The target is a bacterial CinA family protein.

Target sequence: MPLSPEERIKRALTGAGETLALAESCTGGLIASRITGVAGSSEYFDRGLVTYSQRAKAELLGVSGEIFRLYGEVSEECALAMARGLLERHGATVAASVTGIAGPGGGTPEKPVGTVWIAWGGPEGLTSELLSLSGDRAAVQARAAGEVLLRLAVFAEKRRRKG

Starting minibinder: MSEDEREIEGETPEERARRRLKKVEKLIEEFERLMGKEKAEKLKEKIKGMSPSEKTVVIINIAAEKMSEEELEEFIEFYKSIR

This is the structural model for those sequences.
């Protein structure tokens, strides 16, 4: 049986001097839940922040009001700012963030329901990605969480091989 | 989709990356004009190696943290004029 993304993350980060932190919005804590569902995750996983409001993103992660005014909460820029905040304010060496529109409301023609921005990486630089997810609210949330975990697993494995 | 990503139809990925990098360079120049050379050099060192998108985000966040209200308004109006 192939390892789950969260088991791959554990294998790659445990004992490597890495500290994982998460910033979730639309996923509501699902990514953190998957991580902590694997025994031994406390060896590398430090914190998951559910920054559901603009105020929470600003206070906890340092996302400026200018990012919200210029780009909105569901944006590449907001996801990058959230992940950077984890690296700079919360001691993370590996970070991931997610912000998006799980529905059923909140979409626009430009950013329909299922629009989710994710970011991940380390202090050396972040990667961002737009997801266009289908399904009801619960499906969008679960799919977004899964996609973040997959990118984190790949990133962590690459980092382990370099180090 | 951000305005930067959709502004120029037919643009190659290489052309888009070059355009975004030039915008970052203009932002750094404006930051230097408002905040001085020493702070701009610290900024450049901090953002070294980041993608253009991440550089823009970090520059805006640092500007919001460090600039006076009047300076920040001027900086953001400048950014809007070039994005």
């Amino acid at each position: 049986m192939p390892l789950s993304p969260e088991e791959r993350i554990k294998r790659a980060l445990t004992g490597a001097g890495e500290t994982l932190a998460l910033a979730e919005s639309c996923t509501g804590g699902l990514i953190a839940s998957r991580i902590t569902g694997v025994a031994g995750s406390s060896e590398y996983f430090d914190r998951g922040l559910v920054t559901y409001s603009q105020r929470a993103k600003a206070e906890l992660l340092g996302v400026s009001g200018e990012i919200f005014r210029l780009y909105g909460e569901v944006s590449e820029e907001c996801a990058l700012a959230m992940a950077r905040g984890l690296l700079e304010r919360h001691g993370a060496t590996v970070a991931a963030s997610v912000t998006g529109i799980a529905g059923p409301g909140g979409g626009t023609p430009e950013k329909p329901v299922g629009t989710v921005w994710i970011a991940w990486g380390g202090p050396e630089g972040l990667t961002s990605e737009l997801l266009s997810l289908s399904g009801d609210r619960a499906a969008v949330q679960a799919r977004a969480a899964g996609e973040v975990l997959l990118r984190l697993a790949v990133f962590a494995e690459k980092r382990r091989r370099k180090g | 989709m951000s305005e930067d990503e959709r502004e120029i139809e037919g643009e190659t990925p290489e052309e888009r990356a070059r355009r975004r990098l030039k915008k970052v360079e203009k932002l750094i120049e404006e930051f230097e004009r408002l905040m001085g050379k020493e702070k701009a050099e610290k900024l450049k060192e901090k953002i070294k190696g980041m993608s253009p998108s991440e550089k823009t985000v970090v520059i805006i966040n640092i500007a919001a943290e460090k600039m006076s209200e009047e300076e920040l308004e001027e900086f953001i109006e400048f950014y809007k004029s070039i994005r």

All structures here came from modelling, and every effect on binding was predicted from those models rather than measured.

Trial 1 made E3K/M50F in the starting design, and the result was predicted to bind better. The binder's M50, in a loop, had only grazed target R84, whereas F50 lay against target R84, E124 and G125. Position 3, in helix 1, had no lasting contact as either residue. A flat ring covering that patch was the likelier source of the gain, although the mutations were not tested separately. This variant became the current lead.

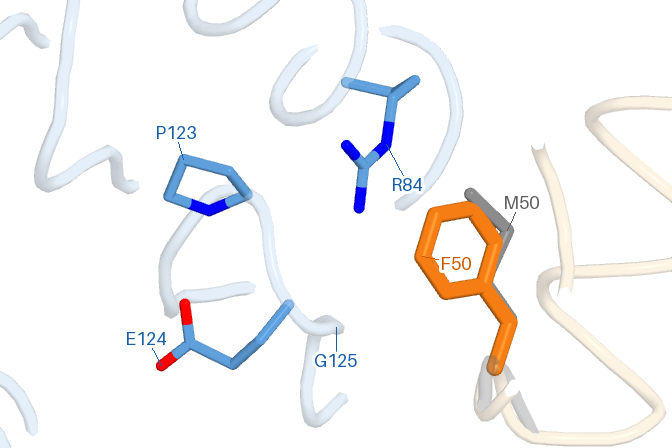
M50F with target R84, P123, E124 and G125; close-ups show the old side chain in gray, the new one in orange and target residues in blue. Here and below, any dashes link polar atoms that lie close in one sampled model; some don't hold up in repeat predictions, and the text doesn't count them.

In trial 2, K46F/V57T/R83Y was computed to be strongly unfavorable. On helix 3, the binder lost the salt bridge from K46 to target E88. On helix 4, V57 had nestled among target I67, E77, L80 and A81, but the binder now docked differently, with T57 against target P109. Y83 lost the original arginine's faint contact with target L70 and Y71. Removing a charge pair while putting a hydroxyl into a mostly nonpolar site may have undermined the original placement.

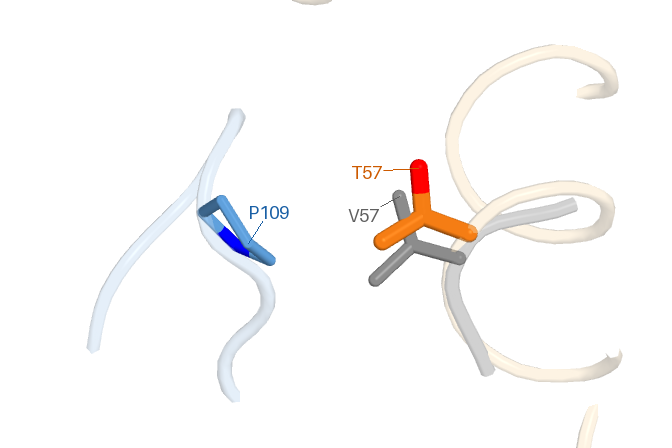
V57T near target P109, with the old binder laid onto the new pose.

With V57L/I60M in trial 3, the modelled interaction got much weaker, and no reliable binding arrangement emerged. In the current lead, V57 filled its small site and I60, a helical turn away, rested on target I67. Both replacements were hydrophobic, which suggested that shape mattered here too: leucine and methionine reach farther and lack the branch close to the backbone.

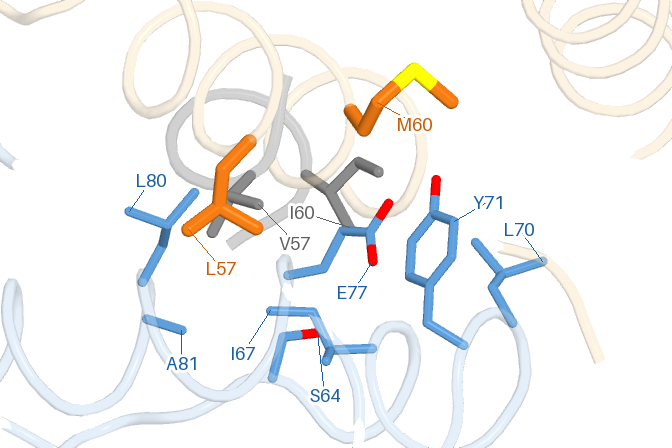
V57L/I60M with target S64, I67, L70, Y71, E77, L80 and A81.

Trial 4, R20L/F50H/L72M, was predicted to be very harmful and left the binder's position uncertain. R20 on helix 2 had just reached target E76, F50 had covered the patch at target R84, and L72 on helix 5 had leaned on target E66. Histidine is smaller and more polar than phenylalanine and may have covered the patch poorly, but either other mutation could have contributed.

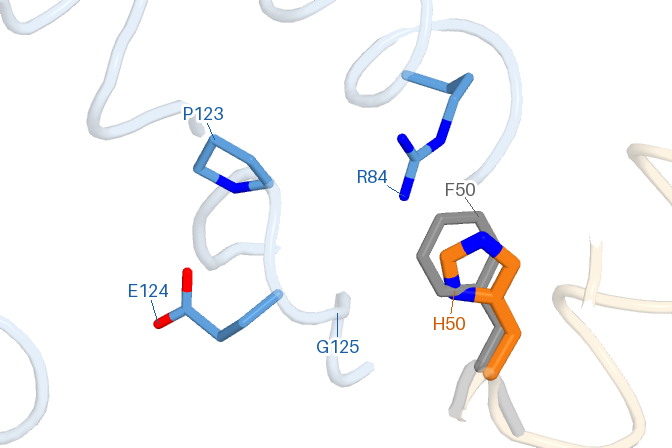
F50H beside target R84, P123, E124 and G125.

The K46T/I60E variant of trial 5 was predicted to bind far worse, and the model could not place it with confidence. Threonine could not reproduce the binder's salt bridge to target E88. Glutamate at binder position 60 brought a charge to a nonpolar contact with target I67, near the acidic target E66, which was probably costly as well.

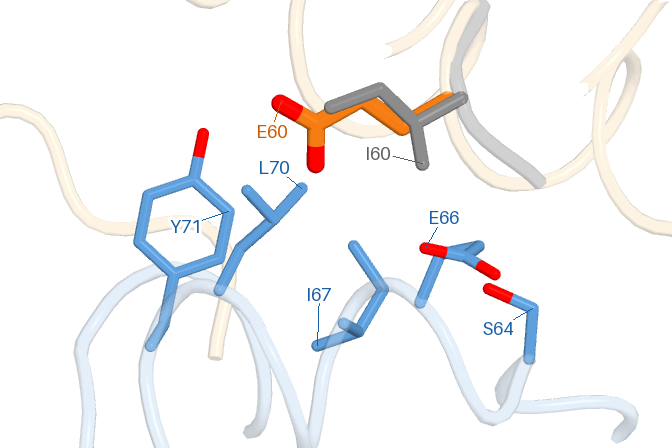
I60E with target S64, E66, I67, L70 and Y71, the variant laid onto the earlier design's pose.

Trial 6 combined V57H/N61S/L72K and came out as highly unfavorable in the calculation, with no dependable pose. The binder's N61, on helix 4, had hydrogen-bonded to target S64 and to the backbone of target G62 and S64. Serine may have been too short to do the same. Meanwhile, a polar ring replaced the compact V57, and a charged chain replaced the leucine resting on target E66.

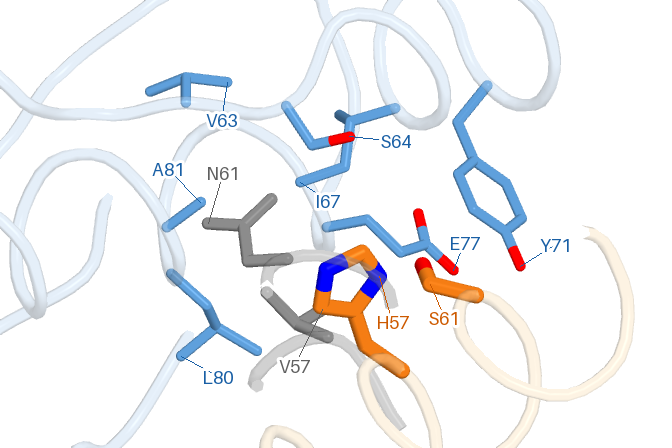
V57H/N61S with target V63, S64, I67, Y71, E77, L80 and A81.

For F50N/A64T/Y79K in trial 7, the prediction was much worse binding and no well-defined complex. Two of the binder's aromatic rings went at once: F50, and Y79 on helix 5, which had lain against target L70 and Y71 and hydrogen-bonded to the latter. Neither replacement offered a comparable flat surface. The binder's A64 had only skimmed target S64 and E66, so the effect of enlarging it was unclear.

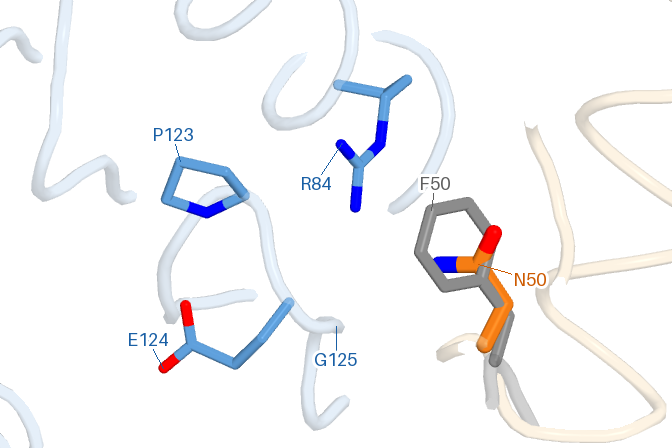
F50N with target R84, P123, E124 and G125, the variant laid onto the earlier design's pose.

In trial 8, T56I/I76F/R83Y weakened the modelled interaction greatly. Locally, little seemed amiss: binder position 56 still brushed target Y71, F76 kept the isoleucine's contacts with target E66 and L70, and Y83 hydrogen-bonded to the backbone of target L70. The binder shifted, however, losing N61's bond to the target S64 backbone, L72's contact with target E66 and K80's with target L70. The larger ring at 76 may have wedged helix 5 out of place, though it was never tried alone.

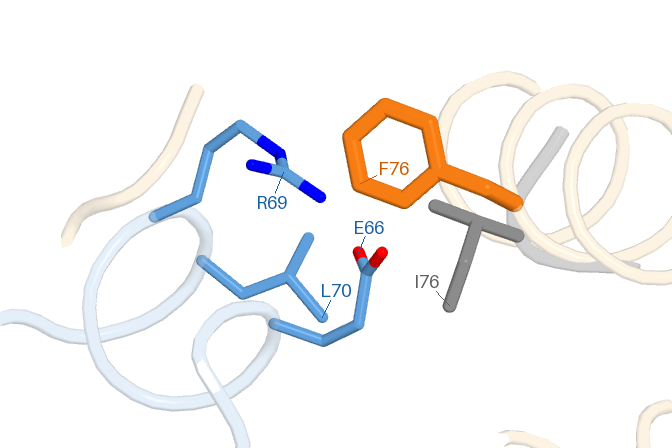
I76F against target E66, R69 and L70.

Trial 9 introduced R20V/N61K, which was predicted to be severely harmful and gave no trustworthy docking. The binder's R20 had made only a marginal contact with target E76, so position 61 was the more obvious suspect. An amide can both donate and accept hydrogen bonds at the target's G62 to S64 loop, whereas lysine can only donate and carries a charge.

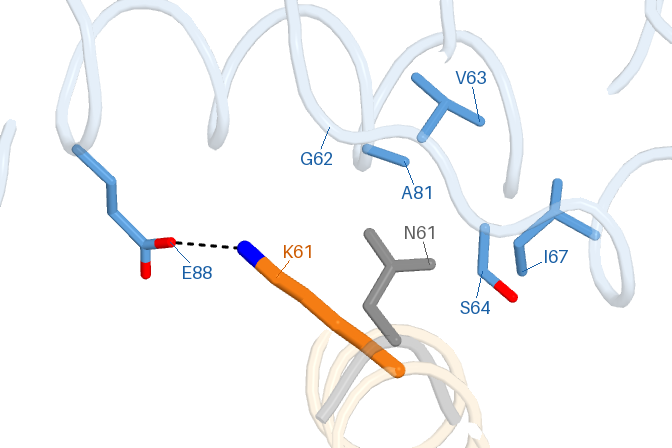
N61K with target G62, V63, S64, I67, A81 and E88.

In trial 10, K23I/S53V/N61Q made the modelled interaction stronger. The binder's S53, on helix 4, had made scant contact with target E76 and L80, and V53 packed against both. Q61 kept the hydrogen bonds to the backbone of target G62 and S64, and though it lost the additional bond to S64, it settled against target V63 and S64. Binder I60 also gained a contact with target Y71, while position 23 stayed off the interface. Extra packing with the amide preserved plausibly explained the gain, which could not be assigned to one mutation. This became the current lead, carrying E3K/K23I/M50F/S53V/N61Q.

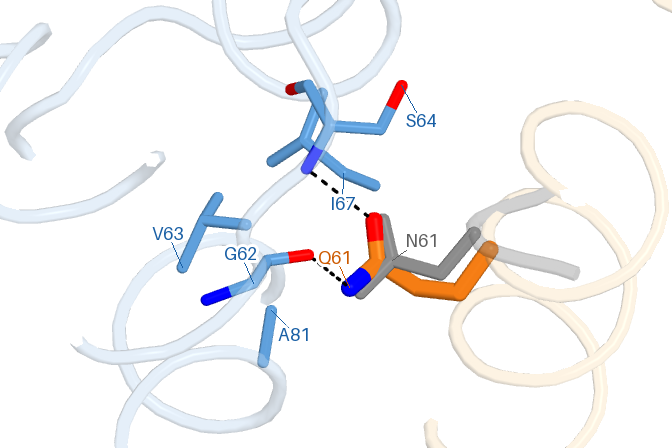
N61Q with target G62, V63, S64, I67 and A81.

Trial 11 tested K3S/E9P, and predicted binding was far worse, with the binder docked another way. Neither binder position 3 nor position 9, in the loop after helix 1, held a steady target contact before or after. The contacts did not explain this result.

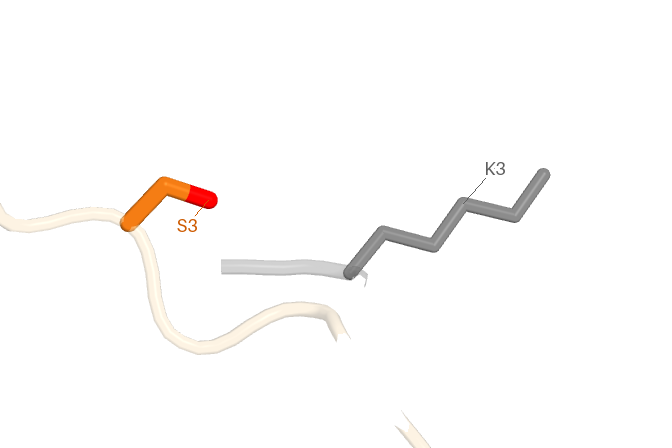
K3S, with the old binder laid onto the new pose and no target residue close enough to draw.

E54R/A64G, in trial 12, was computed to be very unfavorable and produced no credible complex. The binder's E54, on helix 4, had formed a salt bridge with target R84, and had both packed against target L126 and hydrogen-bonded to its backbone. Arginine probably turned that attraction to R84 into repulsion. Glycine at binder position 64 gave up little contact but may have loosened the helix.

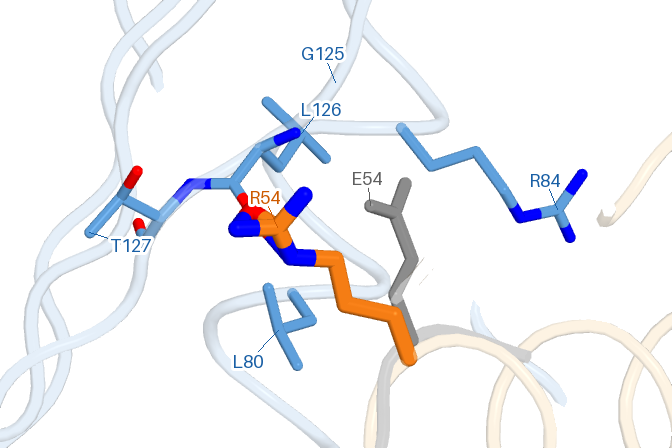
E54R with target L80, R84, G125, L126 and T127.

A large loss of binding was predicted for K46E/V57A/R83K in trial 13, where the binder found no convincing placement. E46 set a negative charge where lysine had paired with target E88, and A57 had less bulk to fill the space by target E77, L80 and A81. Either seemed more consequential than the conservative change at binder position 83, which had only light contact with target L70 and Y71.

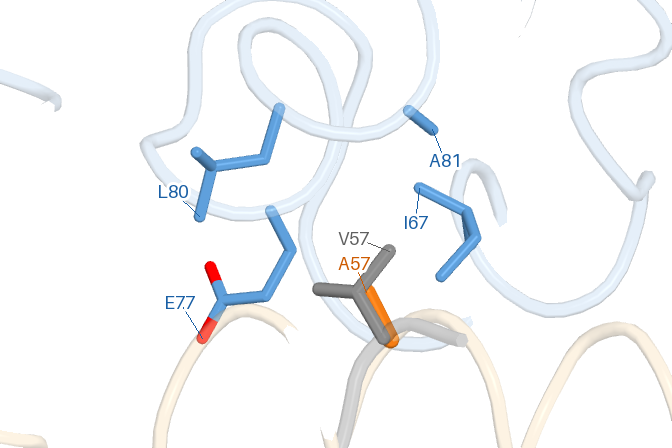
V57A with target I67, E77, L80 and A81.

Trial 14, K3S/K39E/E41D, was predicted to be harmless, leaving binding about the same. Binder positions 39 and 41, on helix 3, remained out of contact. The binder's S3 gained a hydrogen bond to target E77 and its D4 came to rest on target Y71, with no net benefit. The current lead was kept.

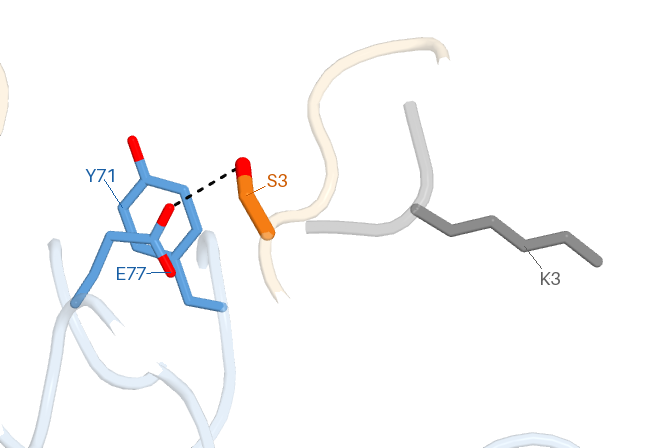
K3S near target Y71 and E77, with the old binder laid onto the new pose.

With D4G/E9P in trial 15, the modelled interaction was essentially unchanged, and the mutations were not adopted. The binder's D4 had held no steady contact, G4 merely skimmed target L70, Y71 and E77, and P9 stayed clear. K3S and E9P had now each been tolerated in other company, so neither alone readily accounted for trial 11.

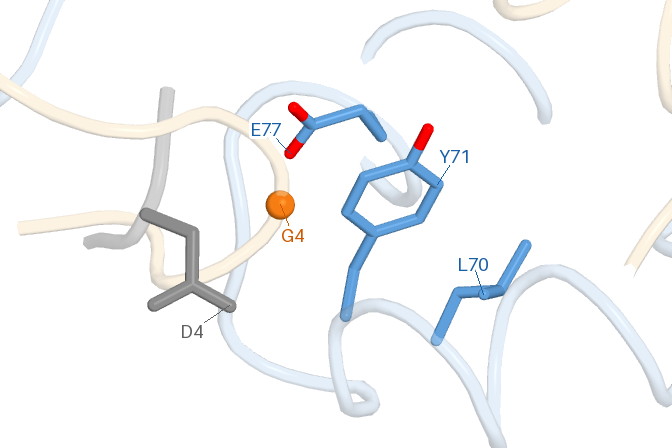
D4G near target L70, Y71 and E77, with the old binder laid onto the new pose.

Trial 16 brought S2H/R6F/V53R, which was predicted to bind much worse. The binder moved to a different pose, in which R53 packed against and formed a salt bridge with target E110, replacing the valine's contacts with target E76 and L80. Binder positions 2 and 6 lost their glancing contacts, the first with target Y71 and E77 and the second with target W117. Arginine may have been too long for the original site, and the new charge pair did not compensate.

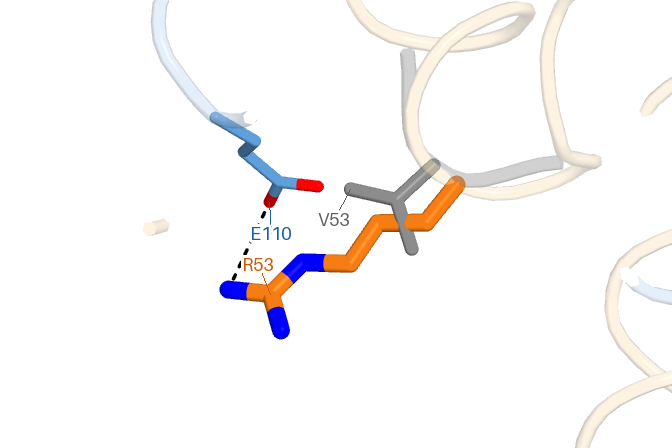
V53R with target E110, the old binder laid onto the new pose.

In trial 17, D4G/I28V was computed to be roughly neutral, so the current lead stayed. The binder's G4 lightly touched target L70 and Y71, and position 28 on helix 2 made no lasting contact as either residue. Both positions appeared to contribute little to the interface.

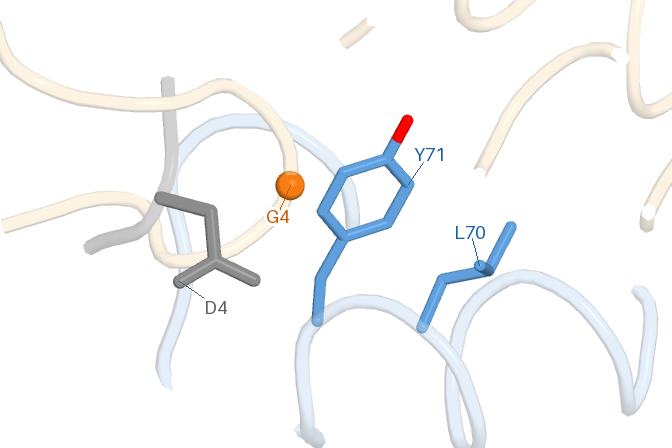
D4G near target L70 and Y71, with the old binder laid onto the new pose.

Trial 18 paired A64G/R83L and was predicted to be very harmful. The binder adopted another pose, losing the faint contacts of its A64 with target S64 and of its R83 with target L70 and Y71. Such small losses hardly explained the outcome. A64G had also been present in trial 12, consistent with glycine destabilizing helix 4, but it was never isolated.

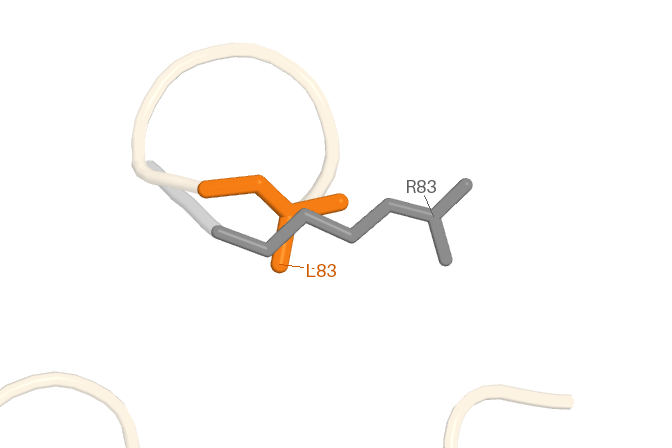
R83L, with the old binder laid onto the new pose and no target residue close enough to draw.

The best design overall came from trial 10. It carried E3K/K23I/M50F/S53V/N61Q, had a confidently modelled interface and was predicted to bind better than the starting design.

Final sequence: MSKDEREIEGETPEERARRRLKIVEKLIEEFERLMGKEKAEKLKEKIKGFSPVEKTVVIIQIAAEKMSEEELEEFIEFYKSIR

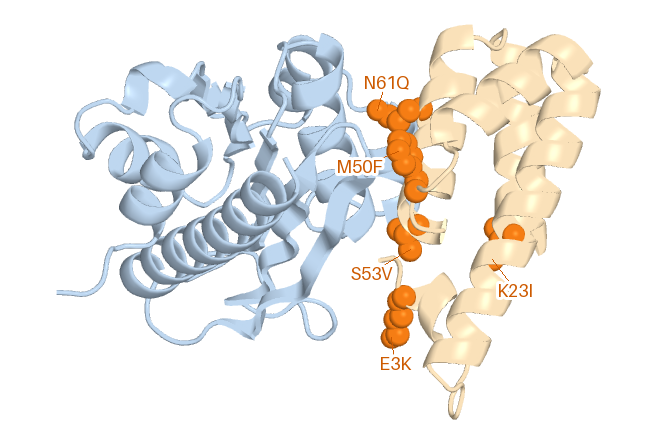
The whole final complex, with the target in pale blue, the binder in pale orange and side chains that differ from the start as orange spheres.

The predictions favored a binder with closely fitting nonpolar side chains along helix 4: V53 on target E76 and L80, V57 among target E77, L80 and A81, and I60 on target I67, L70 and Y71. Beside these, they favored a phenylalanine at binder position 50 over target R84, E124 and G125, and an amide at 61, glutamine in the best design, bonded to the backbone of target G62 and S64. Two charge pairs were retained, binder K46 with target E88 and binder E54 with target R84. On helix 5, binder L72, I76, Y79 and K80 together covered target E66, L70 and Y71.

Since mutations always came in groups, the cautions are inferences. The predictions argued against removing or reversing either charge pair, changing the size or polarity of binder V57, placing charges at 53, 60 or 61, trading the rings at 50 and 79 for polar residues, enlarging 76, or putting glycine at 64. Every variant that replaced binder R83 also fared much worse, despite its slight contacts, while extra contacts from the binder's N-terminus brought no predicted gain.